# Refining a nanobody against the MI domain of CWC22

The target is the MI domain of the pre-mRNA-splicing factor CWC22 from Debaryomyces hansenii: NYQKTVYLTVMSSMSSDEAVHKLIKLNFKKSNEEKYKNNEILVDMIIKCCSQEKTYSKYYGVIGEKLCSMNKSWHTIFIDTFKKYYSTIHQFETNSLRNIGKFFGHLFASDKLAIERSWNVIR

The starting binder is this nanobody: EVQLVESGGGLVQPGRSLTLSCAASGSTLKDAEVGWYRQAPGKQRELVAAILGDVTDYADSVKGRFTISRDNAKNSIYLQMNSLRPEDTALYYCARDGDGPDEADYWGQGTQVTVSS

Predicted complex (target, then binder):
């Protein structure tokens, strides 16, 4: 299934750049709706893999940075995923939380992820 | 606003070559799925070639004759059309996937290719 394919891709790649390249190919020639659903799952799987490591690896942060900066759709997925993890922060074990925090910290520090004000507020 | 502008179409004799260009503004093509489509009179629009990153695909009818490529510095994609045949006559469009599940794809206005003796 798609989740397993994403997992294997992330764990078998020799660099973040290789991983990103392989990941975006998984949805080649799929509909915009299907791509979006799959990319939501993909971002969740990357963070899951990151959270299960003994210590945080920049490998994951760089993957996230590259994907997040590709277009508005990816950026929105990362923002929504951040909000989801933040709202459930109390459910994670200390090690997982540290890794997740460093992952999103990388993205915010790189200036590739920013929480935008709503359209109504911006006006 | 994303805009796609095709160029390079024209009238050519069978067996000759043409290069179509598609220049984008308002959005980068680097990591987008982009393709060339064509529509002949009385037929449905069909995918000719697509590119996403370094992955390409082609309609069977053009494999070995057409090559899609991307120039990131010019934010453009190209279609090299060799060994043109009368059946390649069509209006050729450049298209880029929309930025989300509810966003329509972006289309150019098209460039006419006519292959005739």
């Amino acid at each position: 299934n798609y989740q397993k394919t994403v997992y294997l891709t992330v764990m078998s790649s020799m660099s973040s750049d290789e991983a990103v390249h392989k990941l975006i190919k998984l949805n080649f020639k799929k509909s915009n709706e299907e791509k979006y659903k799959n990319n939501e799952i993909l971002v969740d799987m990357i963070i899951k893999c990151c959270s299960q490591e003994k210590t945080y690896s920049k490998y994951y942060g760089v993957i996230g940075e590259k994907l997040c900066s590709m277009n508005k759709s990816w950026h929105t997925i990362f923002i929504d995923t951040f909000k989801k993890y933040y709202s459930t922060i109390h459910q994670f074990e200390t090690n997982s939380l540290r890794n997740i925090g460093k992952f999103f910290g990388h993205l915010f520090a790189s200036d590739k992820l920013a929480i935008e004000r709503s359209w109504n507020v911006i006006r | 606003e994303v805009q796609l502008v095709e160029s390079g179409g024209g009238l050519v004799q069978p067996g000759r070559s043409l290069t179509l260009s598609c220049a984008a503004s308002g959005s980068t093509l680097k990591d987008a799925e982009v393709g060339w489509y064509r529509q002949a009179p009385g037929k449905q629009r069909e995918l000719v070639a697509a590119i996403l990153g370094d992955v390409t695909d082609y309609a069977d009818s053009v494999k070995g004759r057409f090559t899609i490529s991307r120039d990131n510095a010019k934010n453009s994609i190209y279609l090299q059309m060799n060994s043109l045949r009368p059946e390649d006559t069509a209006l050729y469009y450049c298209a880029r996937d929309g930025d989300g599940p509810d966003e329509a794809d972006y289309w150019g206005q098209g460039t006419q290719v006519t292959v005739s003796s």

Residues are numbered sequentially along each chain, without an antibody numbering scheme. Every structure and binding effect here is inferred by computation, not measured.

The site spans two stretches of helix and loop on the target, from H21 to Y36 and from M70 to T76. It mixes lysines and other polar residues with hydrophobic side chains. Initially, the nanobody's CDR2 loop lies against target H21, K25, F28 and K29, CDR1 reaches F28, K29, K35 and M70, and CDR3 meets N32, E33, K35, Y36 and S73.

Each mutant is built from, and compared with, the best design so far, called the parent sequence. All substitutions are in the binder.

## Mutant 1

Two substitutions come together: D to F at position 57 in CDR2 and G to F at position 98 in CDR3. D57 rests against target F28 and forms a salt bridge with K29, while G98 grazes target N32.

The mutant is predicted to bind worse and is dropped. It has no reliable bound structure, so lost charge pairing and crowding by the rings are only possible explanations.

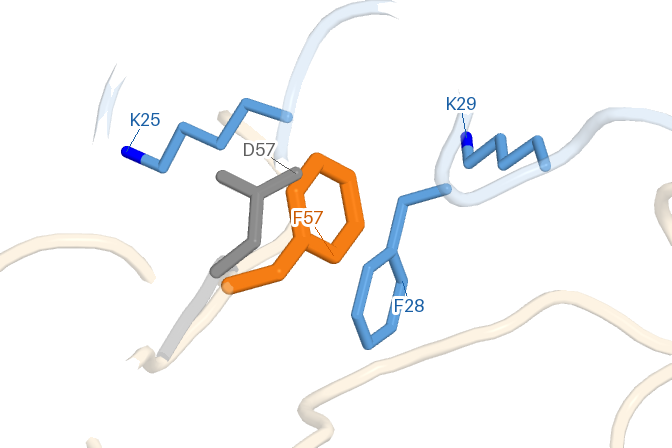
D to F at position 57 near target K25, F28 and K29, with the old binder overlaid on the new pose (old side chain gray, new orange, target residues blue). Dashes in these pictures mark polar contacts in a single prediction; the text counts only contacts that most of the models share.

## Mutant 2

In CDR3, the substitution is D to N at position 99, whose backbone hydrogen-bonds to target S73.

Computed binding goes up, and this becomes the parent sequence. N99 lies against target K72, binder L52 gains target I24 and M70, and framework L47 reaches target K29, although binder D31, E33 and D57 lose some contacts. Since the two side chains are similar in shape, removing the negative charge is the likely benefit.

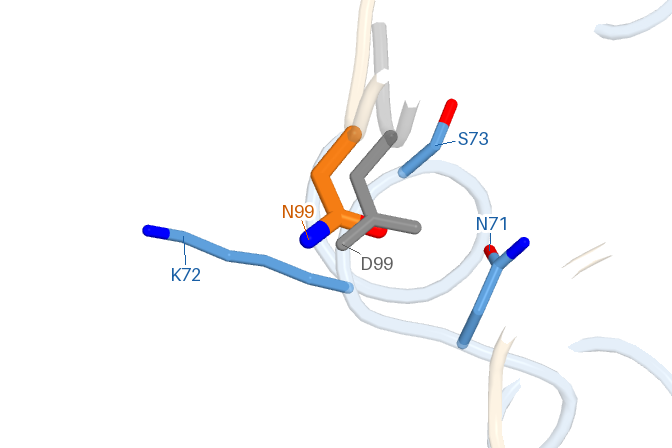
D to N at position 99, with target N71, K72 and S73.

## Mutant 3

Farther along CDR3 comes D to H at position 105, where the aspartate only brushes target N32.

The calculation strongly disfavors it, and D105 stays. No dependable pose emerges. Such a light contact hardly explains the loss, though the bulkier ring may disturb the loop's shape.

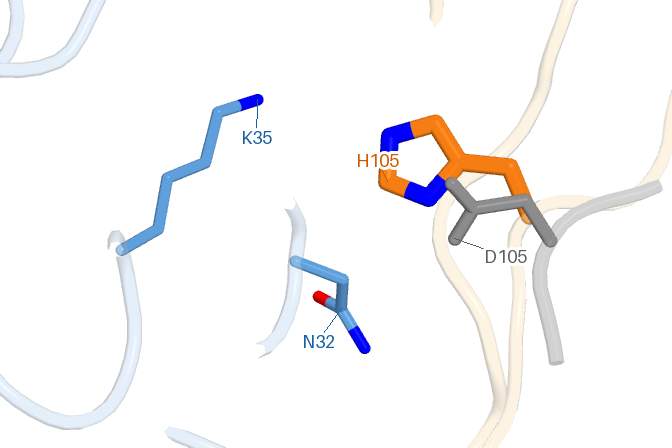
D to H at position 105, with target N32 and K35.

## Mutant 4

This mutant changes D to T at position 54, a CDR2 residue in marginal contact with target H21.

Computed binding is about the same, so the parent sequence stands. T54 has no lasting contact, and target K25 trades packing with binder V55 for a salt bridge with D57. The aspartate at 54 seems to contribute little.

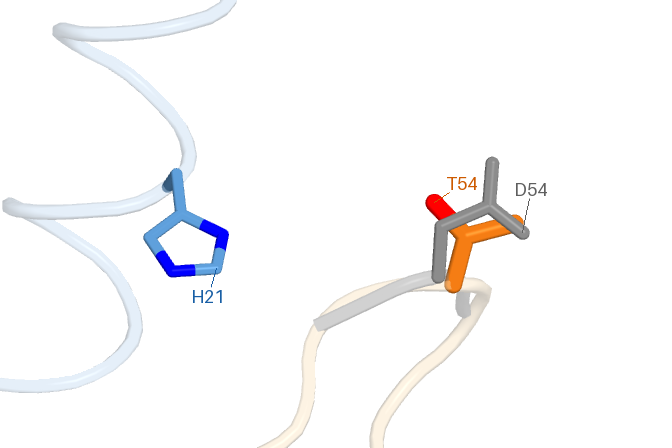
D to T at position 54, beside target H21.

## Mutant 5

CDR3 takes E to D at position 103 and D to N at position 105. The backbone of E103 hydrogen-bonds to target N32, which D105 touches lightly.

The pair is predicted to bind slightly worse and is set aside. D103 keeps the backbone bond and N105 adds a hydrogen bond to target N32, while contacts elsewhere are both gained and lost. This mutant alone cannot show which substitution carries the cost.

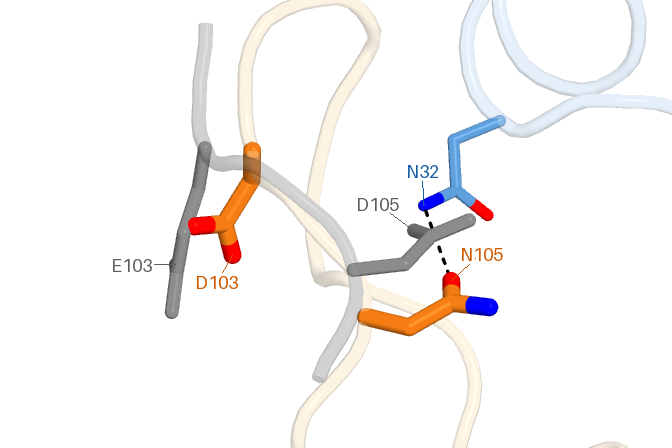
E to D at position 103 and D to N at position 105, with target N32.

## Mutant 6

Next is A to M at position 50, where the CDR2 alanine sits against target F28.

The calculation is indifferent, and A50 remains. Methionine meets the same ring, with added contacts elsewhere to target K25 and S73. There appears to be room for a longer side chain, but no reward.

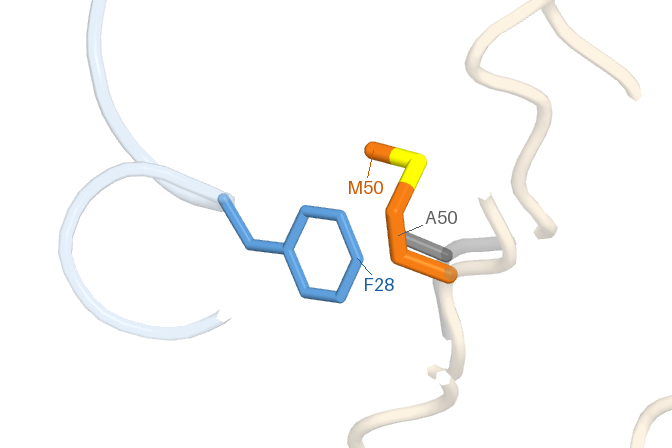
A to M at position 50, beside target F28.

## Mutant 7

Here E to Y at position 33 in CDR1 joins D to H at position 105. Binder E33 lies against target F28 and K35 and forms a salt bridge with the lysine; D105 skims target N32.

Computed binding falls sharply, and neither is kept. The complex cannot be modelled with confidence. H105 already caused a large drop alone, so this says little about the tyrosine.

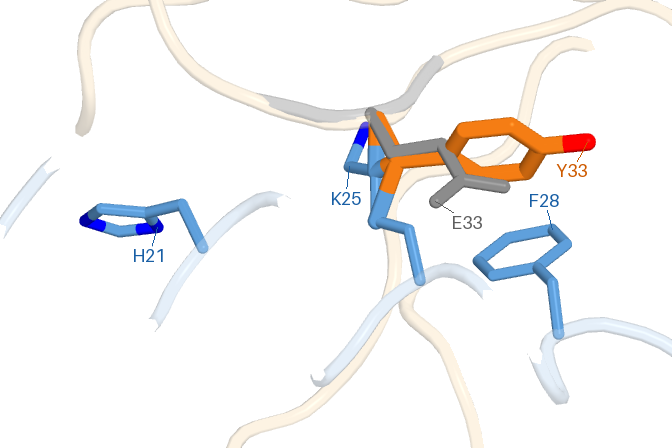
E to Y at position 33 near target H21, K25 and F28, with the old binder overlaid on the new pose.

## Mutant 8

This mutant combines E to I at position 33 with G to L at position 100 in CDR3. Binder E33 contacts target F28 and pairs with K35, while G100 sits loosely by target N32, Y36 and S73.

It is disfavored by the calculation and discarded. I33 retains the packing but cannot form the salt bridge. L100 touches target K72 and S73, and its backbone bonds to N32. Losing the charge pair may outweigh those additions, but the two effects are not separated.

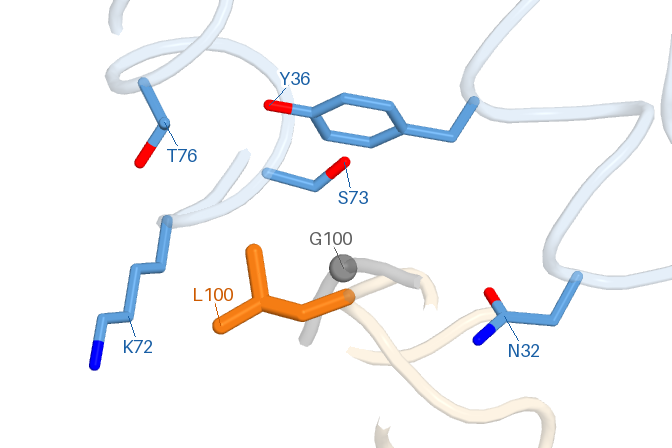
G to L at position 100, with target N32, Y36, K72, S73 and T76.

## Mutant 9

Now D to N at position 105 comes alone, replacing the aspartate that grazes target N32.

Predicted binding hardly moves, leaving the parent sequence in place. N105 hydrogen-bonds to target N32, while binder L47 loses target K29. Asparagine seems tolerated, which suggests that the small cost in mutant 5 involved D103.

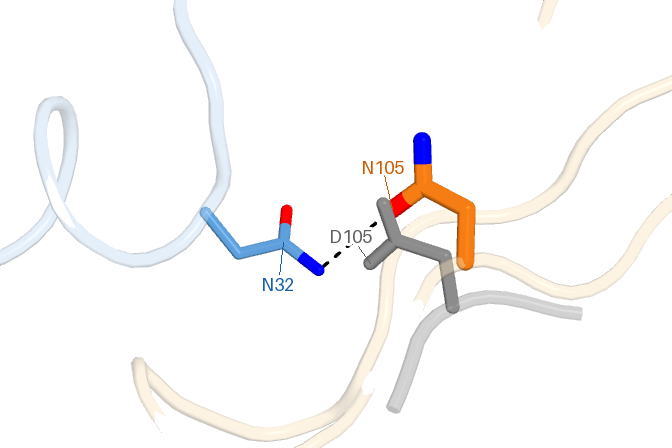
D to N at position 105, beside target N32.

## Mutant 10

Two CDR3 neighbors change: N to G at position 99 and G to Y at position 100. N99 leans on target K72, and G100 makes faint contact with target N32, Y36 and S73.

The mutant is predicted to bind better, and both substitutions carry forward. Y100 nestles against target Y36, S73 and T76, hydrogen-bonding to T76 and to the backbones of K72 and S73. The G99 backbone also bonds to target S73, and binder D97 gains a bond to target N32. Tyrosine's ring and hydroxyl plausibly suit this partly aromatic, partly polar patch, though glycine may share the credit.

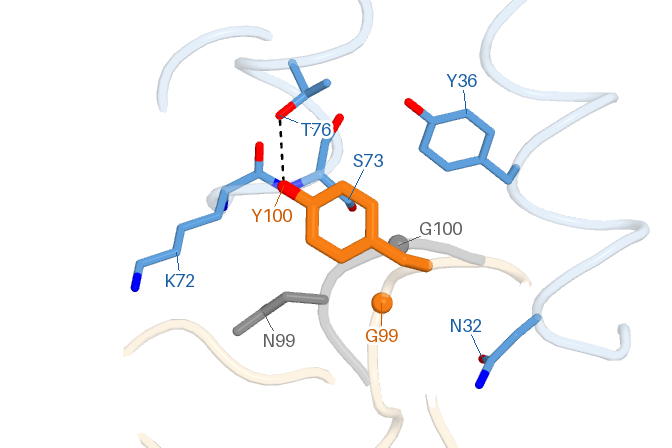
N to G at position 99 and G to Y at position 100, with target N32, Y36, K72, S73 and T76.

## Mutant 11

The substitution is D to N at position 97 in CDR3. D97 has a hydrogen bond to target N32 and a salt bridge with K35.

The calculation favors it, so N97 joins the parent sequence. It only brushes those two residues, so the contacts do not explain the gain. Possibly, stripping water from the aspartate costs more than its interactions repay.

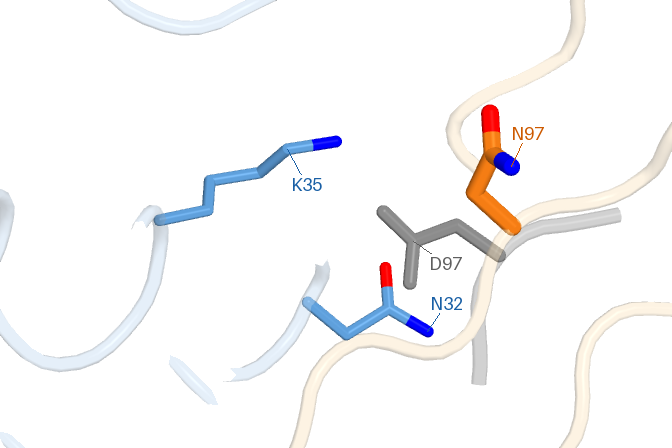
D to N at position 97, with target N32 and K35.

## Mutant 12

G to D at position 99 restores the starting residue. The glycine's backbone hydrogen-bonds to target S73.

Computed binding goes down steeply, and G99 stays. The backbone bond survives, but Y100 loses its bond to target K72. Binder L52 and V55 leave target F28 as CDR2 gains backbone bonds to target H21 and K25. Together with mutant 2, this suggests that negative charge is unwelcome here; losing glycine's flexibility may add to the cost.

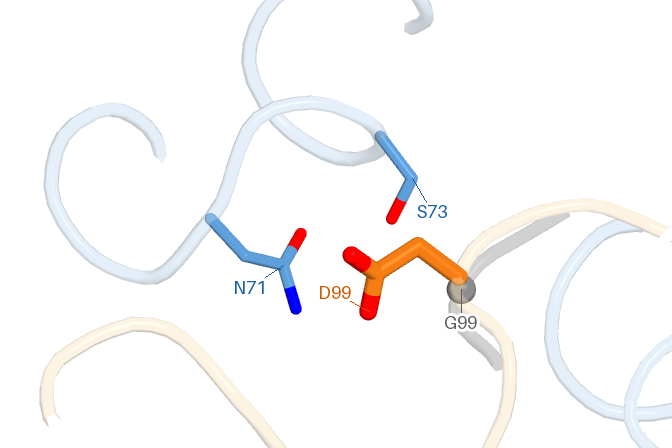
G to D at position 99, with target N71 and S73.

## Mutant 13

In CDR1, D to G at position 31 replaces a residue at the fringe of target M70 and N71.

The mutant is predicted to bind about as well and is not adopted. The G31 backbone bonds to target N71, but binder V55 and P101 lose some packing, and binder D102 approaches the like-charged target E33. These effects may cancel.

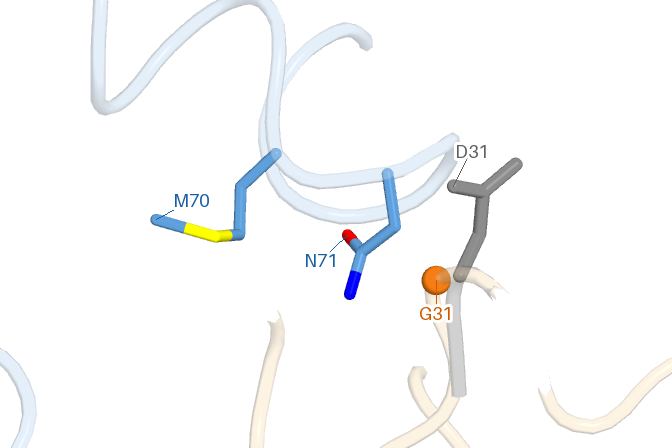
D to G at position 31, with target M70 and N71.

## Mutant 14

Also in CDR1 is K to R at position 30, where lysine has no persistent target contact.

Computed binding stays level, and K30 is retained. Arginine finds no partner either, though binder D102 again nears target E33. Exchanging positive side chains outside the interface probably matters little.

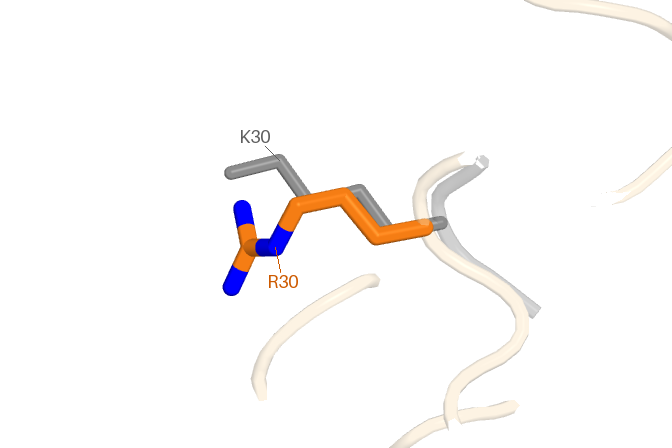
K to R at position 30, with no target residue close enough to draw.

## Mutant 15

This mutant carries A to Y at position 32, another CDR1 residue without a steady target contact.

Predicted binding improves, and Y32 enters the parent sequence. The tyrosine makes no steady contact itself, but the neighboring D31 backbone gains a hydrogen bond to target N71. The effect may be indirect, with the ring helping to position CDR1.

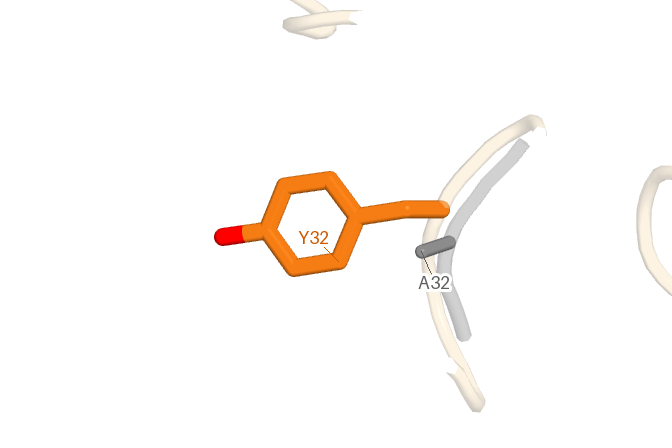
A to Y at position 32, with no target residue near enough to show.

## Mutant 16

L to W at position 52 in CDR2 accompanies D to Q at position 105. L52 sits among target I24, F28 and M70, and D105 now hydrogen-bonds to target N32.

The pair is predicted to bind far worse and is rejected. No trustworthy pose is available. Tryptophan could overfill the hydrophobic patch, or glutamine could be too long for position 105; neither is tested alone.

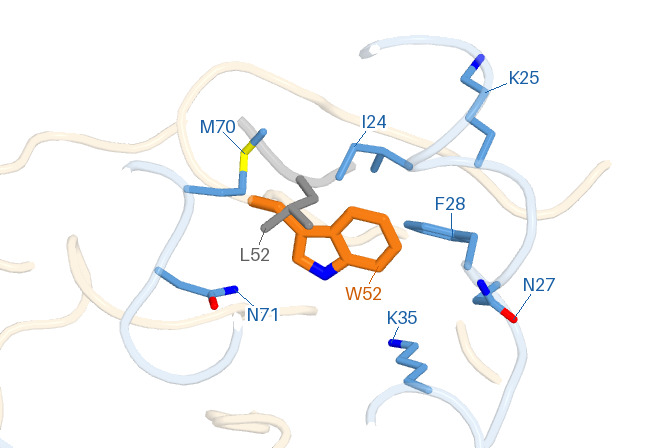
L to W at position 52, with target residues including I24, F28 and M70.

## Mutant 17

Y to G at position 100 removes the side chain that lies against target Y36, S73 and T76 and bonds to T76 and the K72 backbone.

The change is heavily disfavored by the calculation, so Y100 remains. Glycine only skims target N32, Y36 and S73, and new hydrogen bonds from binder N97 and G99 do not compensate. This isolates the tyrosine and supports a major role for it in mutant 10.

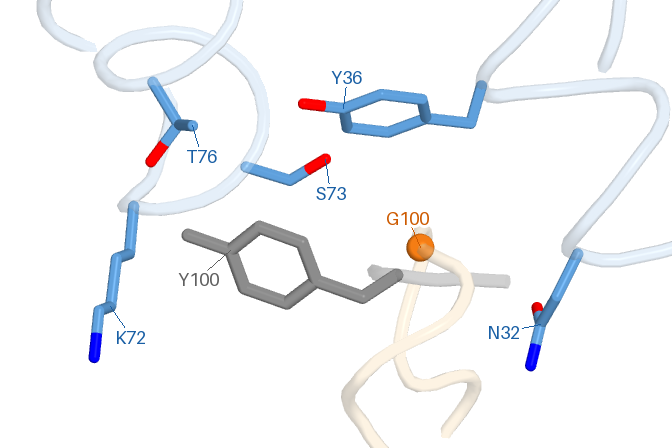
Y to G at position 100, with target N32, Y36, K72, S73 and T76.

## Mutant 18

D to S at position 105 shortens a side chain that hydrogen-bonds to target N32.

Computed binding dips slightly, and the parent sequence holds. Serine keeps that bond, and the backbone of binder G98 adds another to the same residue. The contacts offer no clear reason for the dip.

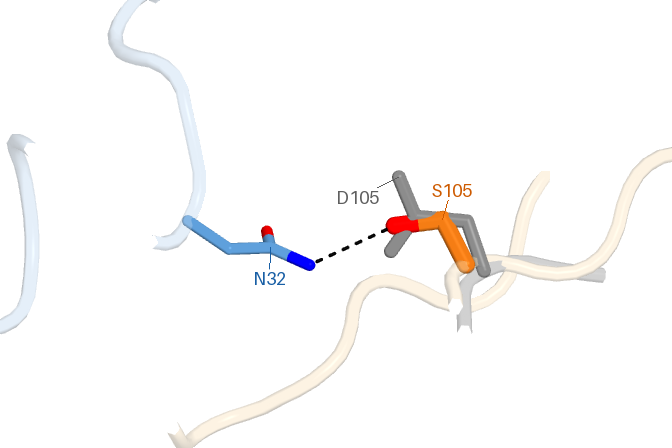
D to S at position 105, beside target N32.

## Mutant 19

D to N at position 105 returns in the current parent sequence, where D105 hydrogen-bonds to target N32.

The calculation shows no real preference, so D105 stays. N105 preserves the bond, while binder D31 loses its backbone bond to target N71. Shape seems to matter more than charge at this position.

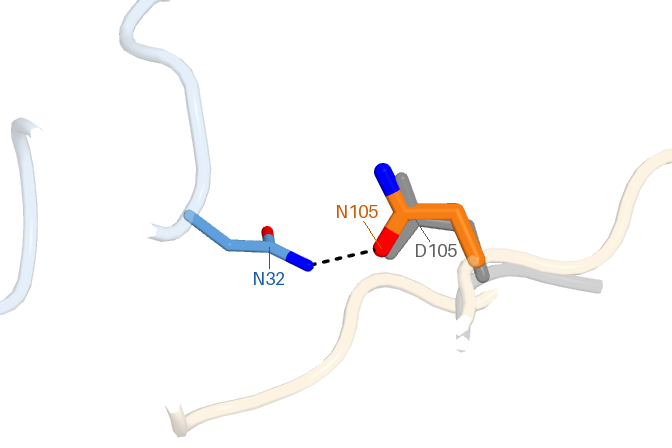
D to N at position 105, with target N32.

## The final design

The best design overall is mutant 15: EVQLVESGGGLVQPGRSLTLSCAASGSTLKDYEVGWYRQAPGKQRELVAAILGDVTDYADSVKGRFTISRDNAKNSIYLQMNSLRPEDTALYYCARNGGYPDEADYWGQGTQVTVSS

It differs from the start by A to Y at position 32, D to N at position 97, D to G at position 99 and G to Y at position 100. It is predicted to bind far better than the starting nanobody, and its interface is modelled with confidence.

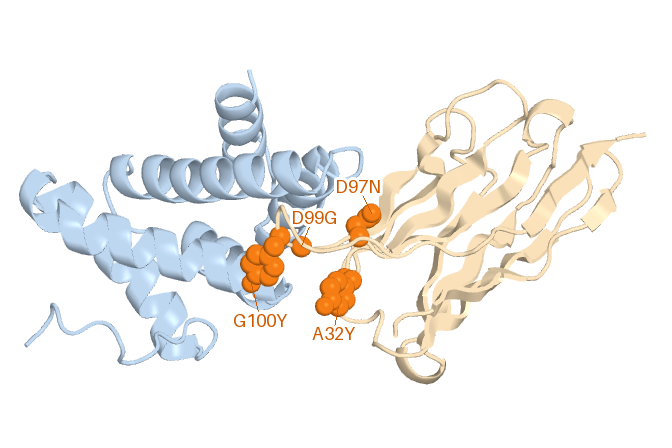
The final complex, with the target pale blue, the binder pale orange and the side chains that differ from the start as orange spheres.

## What this target wants from a binder

The predictions favor tyrosine at binder position 100, covering target Y36, S73 and T76 and hydrogen-bonding to T76 and the K72 backbone. Nearby, they prefer neutral residues to aspartate despite the site's lysines: asparagine at 97 and, alongside Y100, glycine at 99. They also favor tyrosine at 32, apparently as indirect support.

Around target F28, the favored model places aliphatic side chains: binder L47, A50, L52 and V55, with L52 also reaching target I24 and M70. Methionine at 50 adds nothing. Binder E33, paired with target K35, and D57 also touch this ring. Keeping E33, L52 and D57 is the cautious choice, although their replacements appear only in double mutants.

At binder position 105, facing target N32, aspartate and asparagine fare about equally, with serine slightly behind. The clearest things to avoid, according to the predictions, are histidine at 105, aspartate at 99 and stripping the tyrosine from 100.